A helical minibinder against ribosomal protein bS6

The starting design was a 63-residue minibinder that laid its first and third helices across the beta sheet and neighbouring loops of bacterial small ribosomal subunit protein bS6. All structures and binding effects described here are model predictions, and experiments might show something different.

The target sequence: MPLYETMLIARQDLSPAQVDELAAGYAKIITDGDGTVLKTDNWGLKTLGYRIQKNKKGHYVLFNFDTQSPALLEMERLMRLSEDVLRYISVKVDAFAVEEEEPETTDEKKEAA

The starting binder: MSLIEKMLDFLKIIFGGVEDEELNEYIRQLEELAEEGSEESEKEAVKIYRKALRAMKRIIKSQ

Computed backbone of the complex, before any changes:
């Protein structure tokens, strides 16, 4: 199953709750297409290096998806049409970083050993 | 617009107001790979882009 890392930049005047709703809407497109959303990471509102559609700042959201390309392409189509999304990019990846996310669990410590 | 060019666009949007040597080096490497345009260049570009994102996340979260 292909893995994708998607980044989007949302317009600055959205509230944190509205950004969460936006992200959930895109995640639903993936799950409706039988994909899995492995991570949604909201980086917060940050200054942009240049203005996009009168925005000096933007909300950055990173997603990790396990999905087939038709669902990803549909999500990107909707992002392209959305007035709330300033930029997006999806990159096919081989794996996601796991060590950073699992500092406490020991499930892979081999119960039998 | 090619995948590498989109990667560059994202990185430059985020770092246009921030000077970081590590990130500037990743941008330079991506620019070289965009000029090559091969399938091998795209695979290498993905690796560099992901390193840049980790550096960016570190910088952004420290602010």
């Amino acid at each position: 199953m292909p893995l994708y890392e998607t980044m989007l930049i949302a317009r600055q005047d959205l509230s944190p709750a509205q950004v969460d709703e936006l992200a959930a809407g895109y995640a639903k497109i993936i799950t409706d297409g039988d994909g899995t959303v492995l991570k949604t990471d909201n980086w917060g509102l940050k200054t942009l290096g240049y203005r996009i559609q009168k925005n000096k700042k933007g909300h950055y959201v990173l997603f990790n998806f396990d999905t087939q390309s038709p669902a990803l392409l549909e999500m990107e189509r909707l992002m392209r049409l959305s007035e709330d999304v300033l930029r997006y990019i999806s990159v096919k990846v081989d794996a996601f970083a796991v060590e950073e996310e699992e500092p406490e669990t020991t499930d892979e410590k081999k119960e039998a050993a | 617009m090619s995948l590498i060019e989109k990667m560059l666009d994202f990185l430059k949007i985020i770092f246009g107001g921030v000077e970081d040597e590590e990130l500037n080096e990743y941008i330079r490497q991506l620019e070289e790979l965009a000029e090559e345009g091969s399938e091998e260049s795209e695979k290498e570009a993905v690796k560099i882009y992901r390193k840049a994102l980790r550096a960016m996340k570190r910088i952004i979260k420290s602010q």

On the binder's first helix, Phe10 sat among target Met7, Ile9 and Ile89, Asp9 paired with target Arg87, and Ile13 lay against the target loop around Gly49. On the third helix, Val46 and Tyr49 covered target Val91, Arg50 formed a salt bridge with target Glu5, and Lys57 and Ile60 rested on target Trp43. Each mutant was made from the running best, initially this design, and compared with it.

The first mutant was D9I+I60W. Binder Asp9 had a hydrogen bond to target Tyr50 besides its salt bridge, and Ile60 touched target Trp43 and Lys46. The pair was predicted to be neutral and was not kept. Ile9 made no steady contact, while Trp60 also reached target Tyr60. A loss and a gain may have cancelled, or neither may have mattered much.

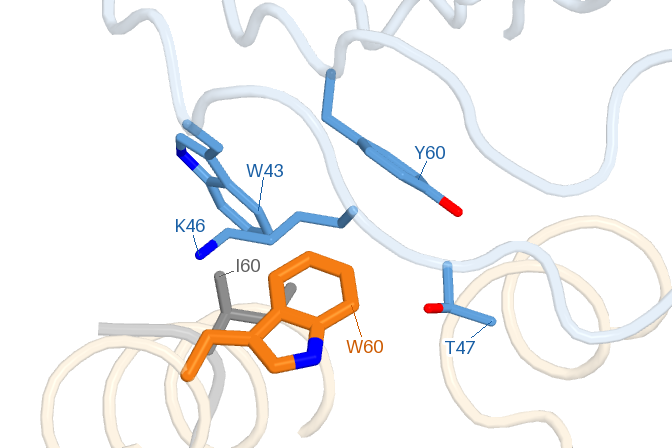
I60W beside target Trp43, Lys46, Thr47 and Tyr60, with the old side chain gray, the new one orange and target residues blue. Only one of the repeated predictions is pictured each time, with dashes for its possible hydrogen bonds; the discussion ignores those that don't recur across predictions.

In K6R+F10L, the edits replaced a lysine lying on target Ile89 and a ring spanning target residues 7 to 9 and 87 to 89. Predicted affinity stayed about level, and the starting design stood. Leu10 retained only target Met7, Ile9 and Ile89, while Arg6 added a hydrogen bond to the backbone of target Tyr88. Those three hydrophobic contacts may be the essential part of position 10.

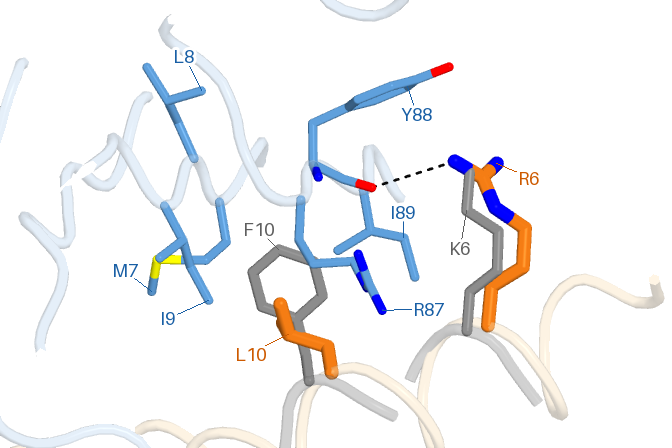
K6R and F10L with target Met7, Ile9, Arg87, Tyr88 and Ile89.

M7I changed a binder methionine that touched target Ile89 and Val91. The modelled interaction was much the same, so the edit was set aside. Ile7 held only Val91, and the salt bridge from binder Asp9 disappeared, suggesting some tolerance for rearrangement along this helix.

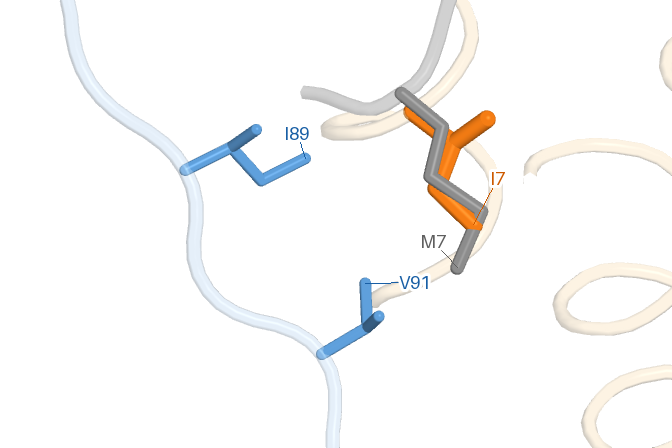
M7I next to target Ile89 and Val91.

Y49F removed the hydroxyl from the binder tyrosine on target Val91. It was predicted to be neutral and was not carried forward. Phe49 touched target Ile89 as well as Val91, so the ring probably mattered more than the hydroxyl.

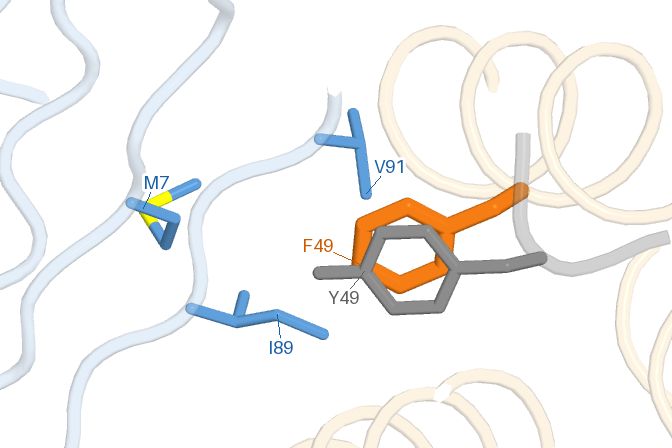
Y49F with target Met7, Ile89 and Val91.

Next came I13N. Binder Ile13 nestled among target Ile9, Leu48, Tyr50, Ile52 and Arg87, with a backbone hydrogen bond to Gly49. Predicted affinity hardly moved, and isoleucine stayed. Asn13 gave up that packing but made a backbone hydrogen bond to target Tyr50, while binder Ile14 picked up target Ile9 and Gly49. The neighbour may have compensated.

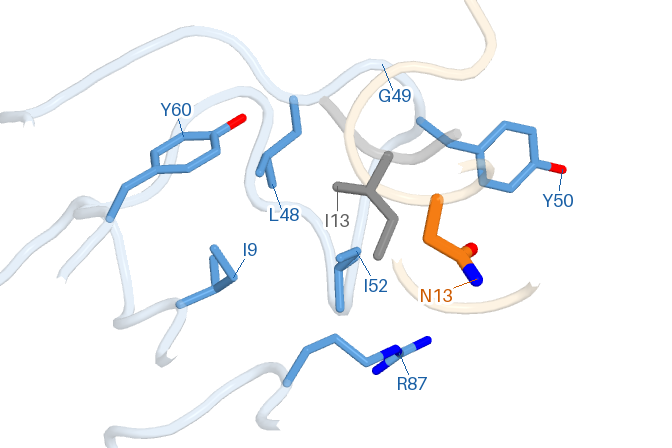
I13N among target Ile9, Leu48, Gly49, Tyr50, Ile52 and Arg87.

I14M+M56F altered both interface helices. Binder Ile14 lay on target Tyr60, and Met56 only grazed target Trp43. The modelled interaction got stronger, and this became the running best. Met14 touched both target aromatics, Phe56 settled against Trp43, and binder Leu53 reached target Met7. Fuller coverage of the two rings is a plausible reason, though this mutant alone could not divide the credit.

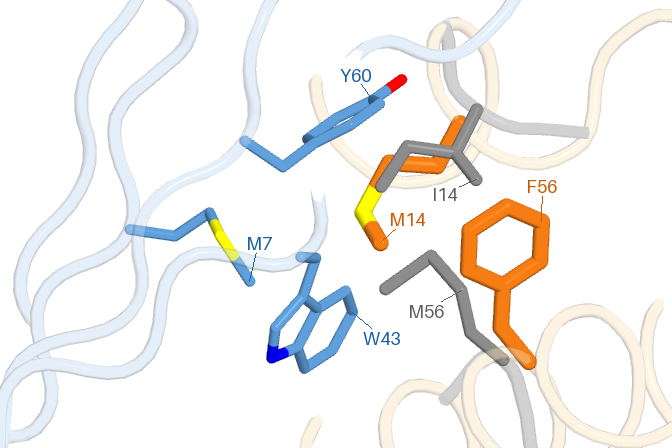
I14M and M56F with target Met7, Trp43 and Tyr60.

G17K put a side chain on a binder loop glycine that had no steady target contact. No real change in affinity was predicted, and the edit was dropped. Lys17 merely brushed target Thr47, Leu48 and Gly49, probably too lightly to matter.

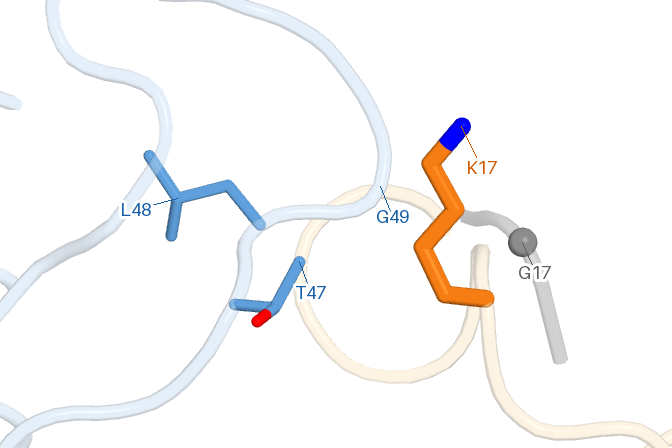
G17K near target Thr47, Leu48 and Gly49.

M7I was then tried on the new background, where binder Met7 still touched target Ile89 and Val91. This time predicted affinity rose, and the edit was kept. Ile7 lay on Ile89, binder Leu53 moved from target Met7 to Trp43, and Phe56 gained target Tyr60 as Met14 let go of Trp43. The branched side chain may have reseated the binder in a way that paid off only with Met14 and Phe56 present.

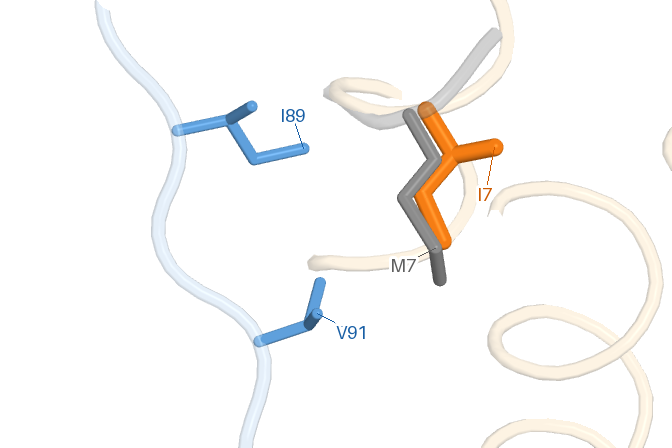
M7I beside target Ile89 and Val91.

I60Q placed an amide where binder Ile60 touched target Trp43 and Lys46. It was predicted to be deleterious and was discarded. Gln60 kept Lys46 but lost Trp43, which suggests that the indole ring prefers a nonpolar neighbour here.

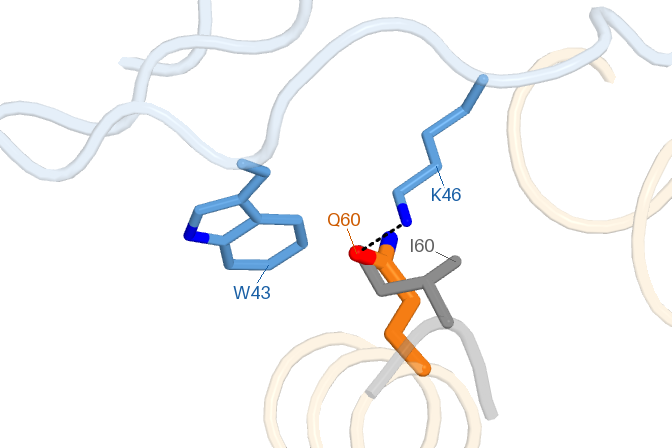
I60Q with target Trp43 and Lys46.

S2N changed a serine near the binder's amino terminus with no steady hold on the target. The modelled interaction was essentially unchanged, and serine stayed. Asn2 found no partner either, as might be expected outside the interface.

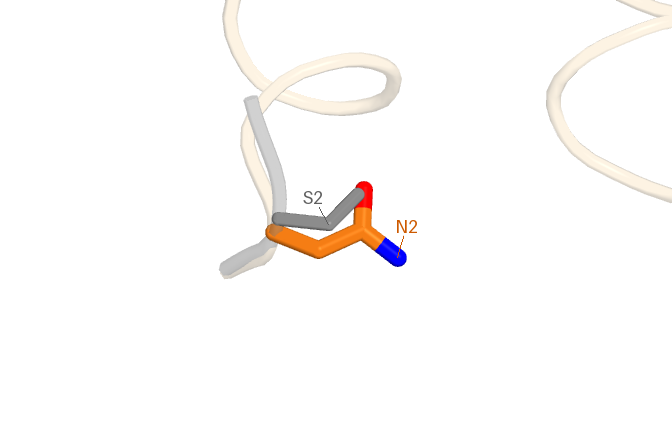
S2N, with no target residue close enough to be drawn.

L23A shortened a leucine on the binder's second helix, also without steady target contact. Predicted affinity rose sharply, making this the running best. Ala23 made no steady contact either, so the contacts do not explain the gain. A change in how the binder's helices fit together is one possibility.

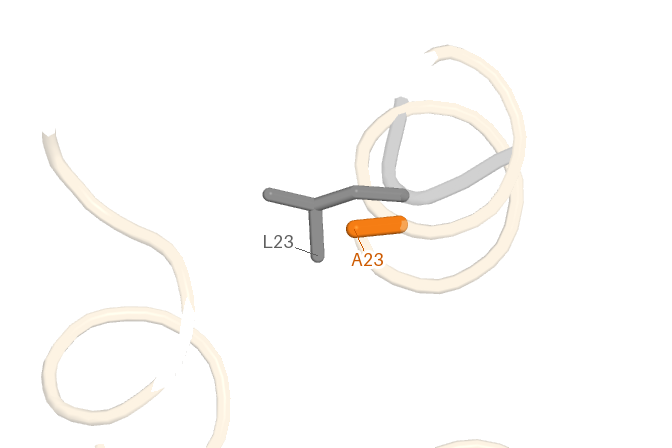
L23A, with no target residue near enough to show.

M14L+Y49R+I60L changed three contacts at once: binder Met14 on target Tyr60, Tyr49 on target Val91, and Ile60 on target Trp43 and Lys46. The modelled interaction got far weaker, and none was kept. Both leucines retained their predecessors' partners. Arg49 formed a salt bridge with target Glu5, but binder Arg50 lost its own, and Phe56 lost target Tyr60. The arginines may have competed, although the changed shapes at 14 and 60 could also be responsible.

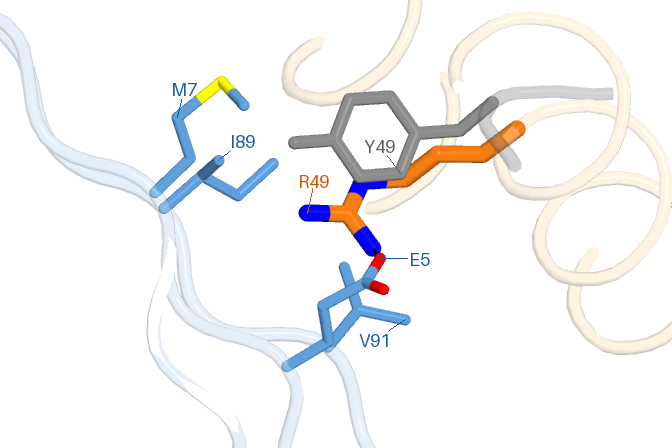
Y49R with target Glu5, Met7, Ile89 and Val91.

F10M replaced the binder ring that touched target Met7, Ile9, Arg87, Tyr88 and Ile89. The edit was predicted to be neutral, leaving the running best in place. Met10 held target Met7, Ile9 and Ile89, as leucine had earlier, again suggesting that aromaticity was dispensable here.

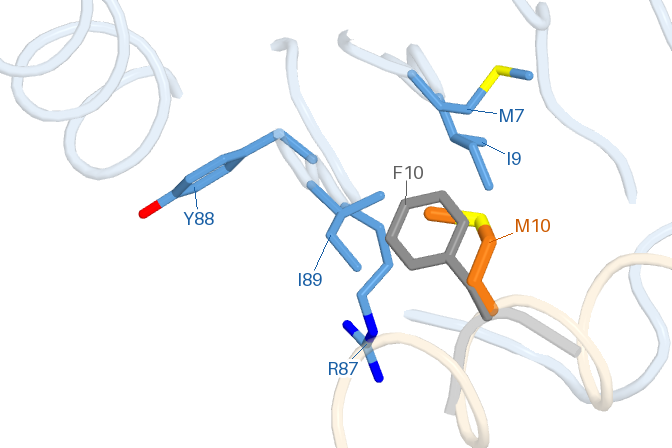
F10M among target Met7, Ile9, Arg87, Tyr88 and Ile89.

F56M restored the original residue where binder Phe56 lay against target Trp43 and Tyr60. Predicted affinity fell steeply, so phenylalanine stayed. Met56 touched only Trp43. This single edit isolated position 56, and the likely lesson is that a broad, rigid ring bridges the two target aromatics better than a flexible chain.

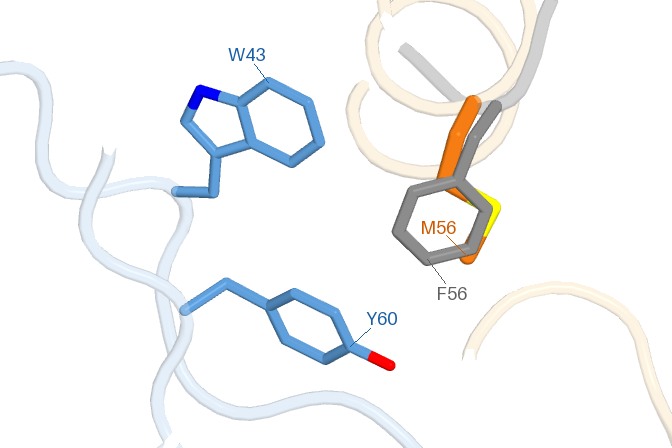
F56M beside target Trp43 and Tyr60.

G17K returned, with binder Gly17 still lacking a steady partner. Expected affinity was about the same, and glycine remained. Lys17 now rested on target Gly49, apparently to little effect.

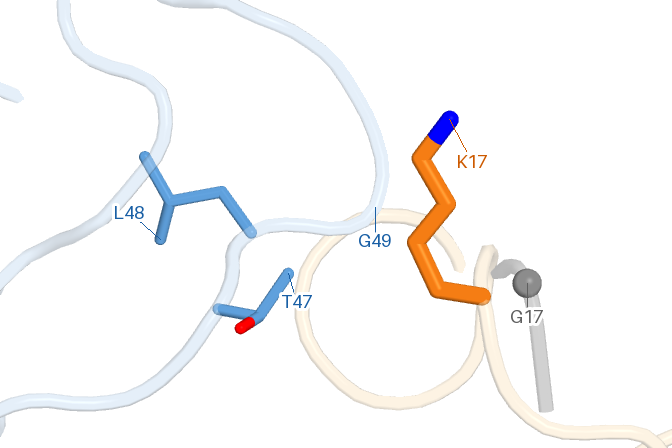
G17K near target Thr47, Leu48 and Gly49, with the old binder laid onto the new pose.

F10D+F56L exchanged two binder rings, one on the patch around target Ile9 and the other on target Trp43 and Tyr60. The pair was expected to reduce affinity greatly and was rejected. Asp10 scarcely reached target Met7, Ile9 and Ile89, and Leu56 held only Trp43. A carboxylate is costly to bury on a hydrophobic surface, but the lost bridge at 56 could also account for the fall.

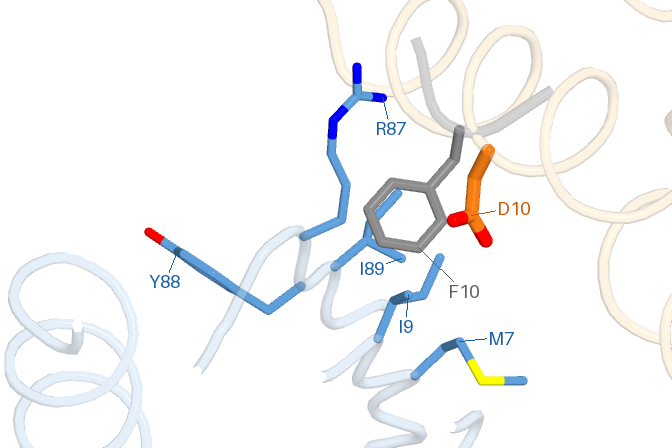
F10D with target Met7, Ile9, Arg87, Tyr88 and Ile89.

D9R+F10L+Y49F followed. Binder Asp9 bonded to target Tyr50 and Arg87, Phe10 covered its hydrophobic patch, and Tyr49 lay on target Val91. The combination was predicted to be strongly deleterious and went no further. Arg9 sat against the like charge of target Arg87, Leu10 held only target Met7 and Ile9, and Phe49 touched target Ile89 and Val91. Since F10L and Y49F had appeared in neutral mutants, repulsion is the leading suspect, though those had a different background.

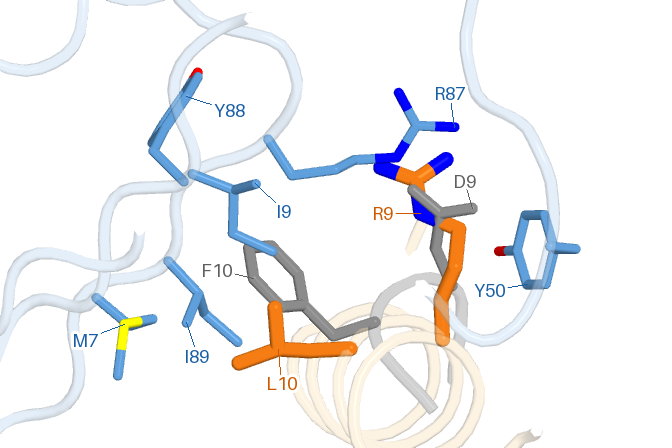
D9R and F10L with target Met7, Ile9, Tyr50, Arg87 and Ile89.

In F10M+K12A+K61D, binder Phe10 started on the same patch, Lys12 skimmed target Gly49 and Tyr50, and Lys61 had no steady contact. Together the edits were expected to enhance affinity, and all were kept. Met10 held target Met7, Ile9 and Ile89, while Ala12 and Asp61 added no contacts. Binder Lys57 lost both its salt bridge with target Asp41 and its closeness to target Lys39. The contacts offer no clear explanation; the binder's lower positive charge may have helped, but no single edit can be credited.

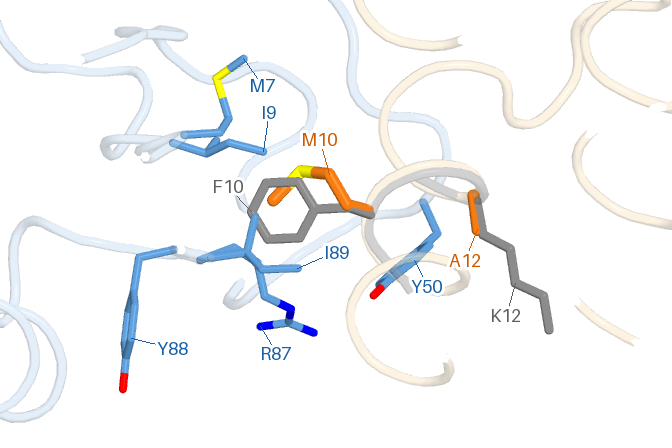
F10M and K12A with target Met7, Ile9, Tyr50, Arg87 and Ile89.

G17K was tried on this background too, where the binder glycine again had no steady contact. Predicted affinity held about level, and the edit was left out. Lys17 lay on target Gly49, probably too peripheral a contact to count.

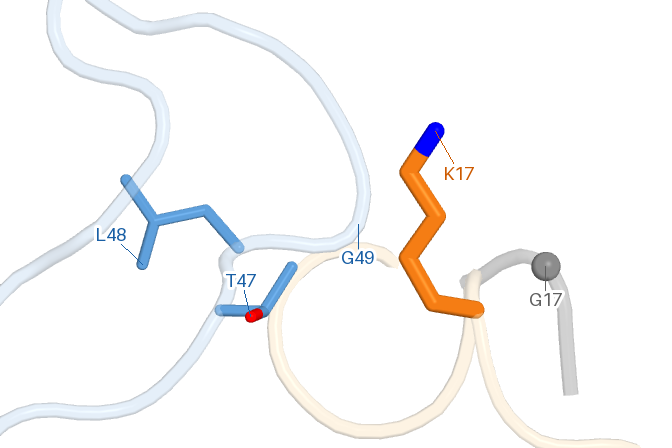
G17K beside target Thr47, Leu48 and Gly49, with the old binder laid onto the new pose.

The best design overall carried M7I+F10M+K12A+I14M+L23A+M56F+K61D. Its modelled interaction was far stronger than that of the starting design, and its interface was predicted with confidence.

The final binder: MSLIEKILDMLAIMFGGVEDEEANEYIRQLEELAEEGSEESEKEAVKIYRKALRAFKRIIDSQ

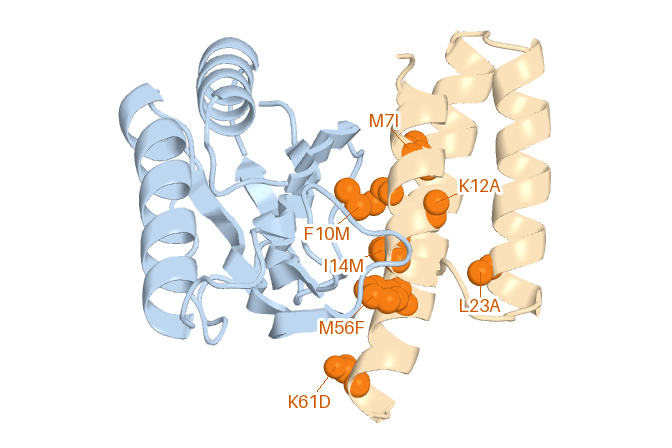
The final complex, with the target pale blue, the binder pale orange and the side chains that differ from the start as orange spheres.

The predictions favor a binder that covers two hydrophobic areas of this target. Target Trp43 and Tyr60 were best served by phenylalanine at binder position 56, surrounded by Met14, Leu53, Lys57 and a nonpolar residue at 60. Target Met7, Ile9, Ile89 and Val91 suited a hydrophobic side chain at binder position 10, not necessarily aromatic, along with Val46, a ring at 49 and, once Met14 and Phe56 were present, isoleucine at 7. Around these areas, binder Ile13 held the target loop, though asparagine was tolerated, and Asp9 and Arg50 met target Arg87 and Glu5. Away from the interface, alanine was strongly favored over leucine at binder position 23.

The predictions argue against giving up the ring at binder position 56 or putting glutamine at 60. With less certainty, because these edits came in combinations, they also disfavor an acid at 10, a positive charge at 9 facing target Arg87, and an arginine at 49 beside the binder's own Arg50.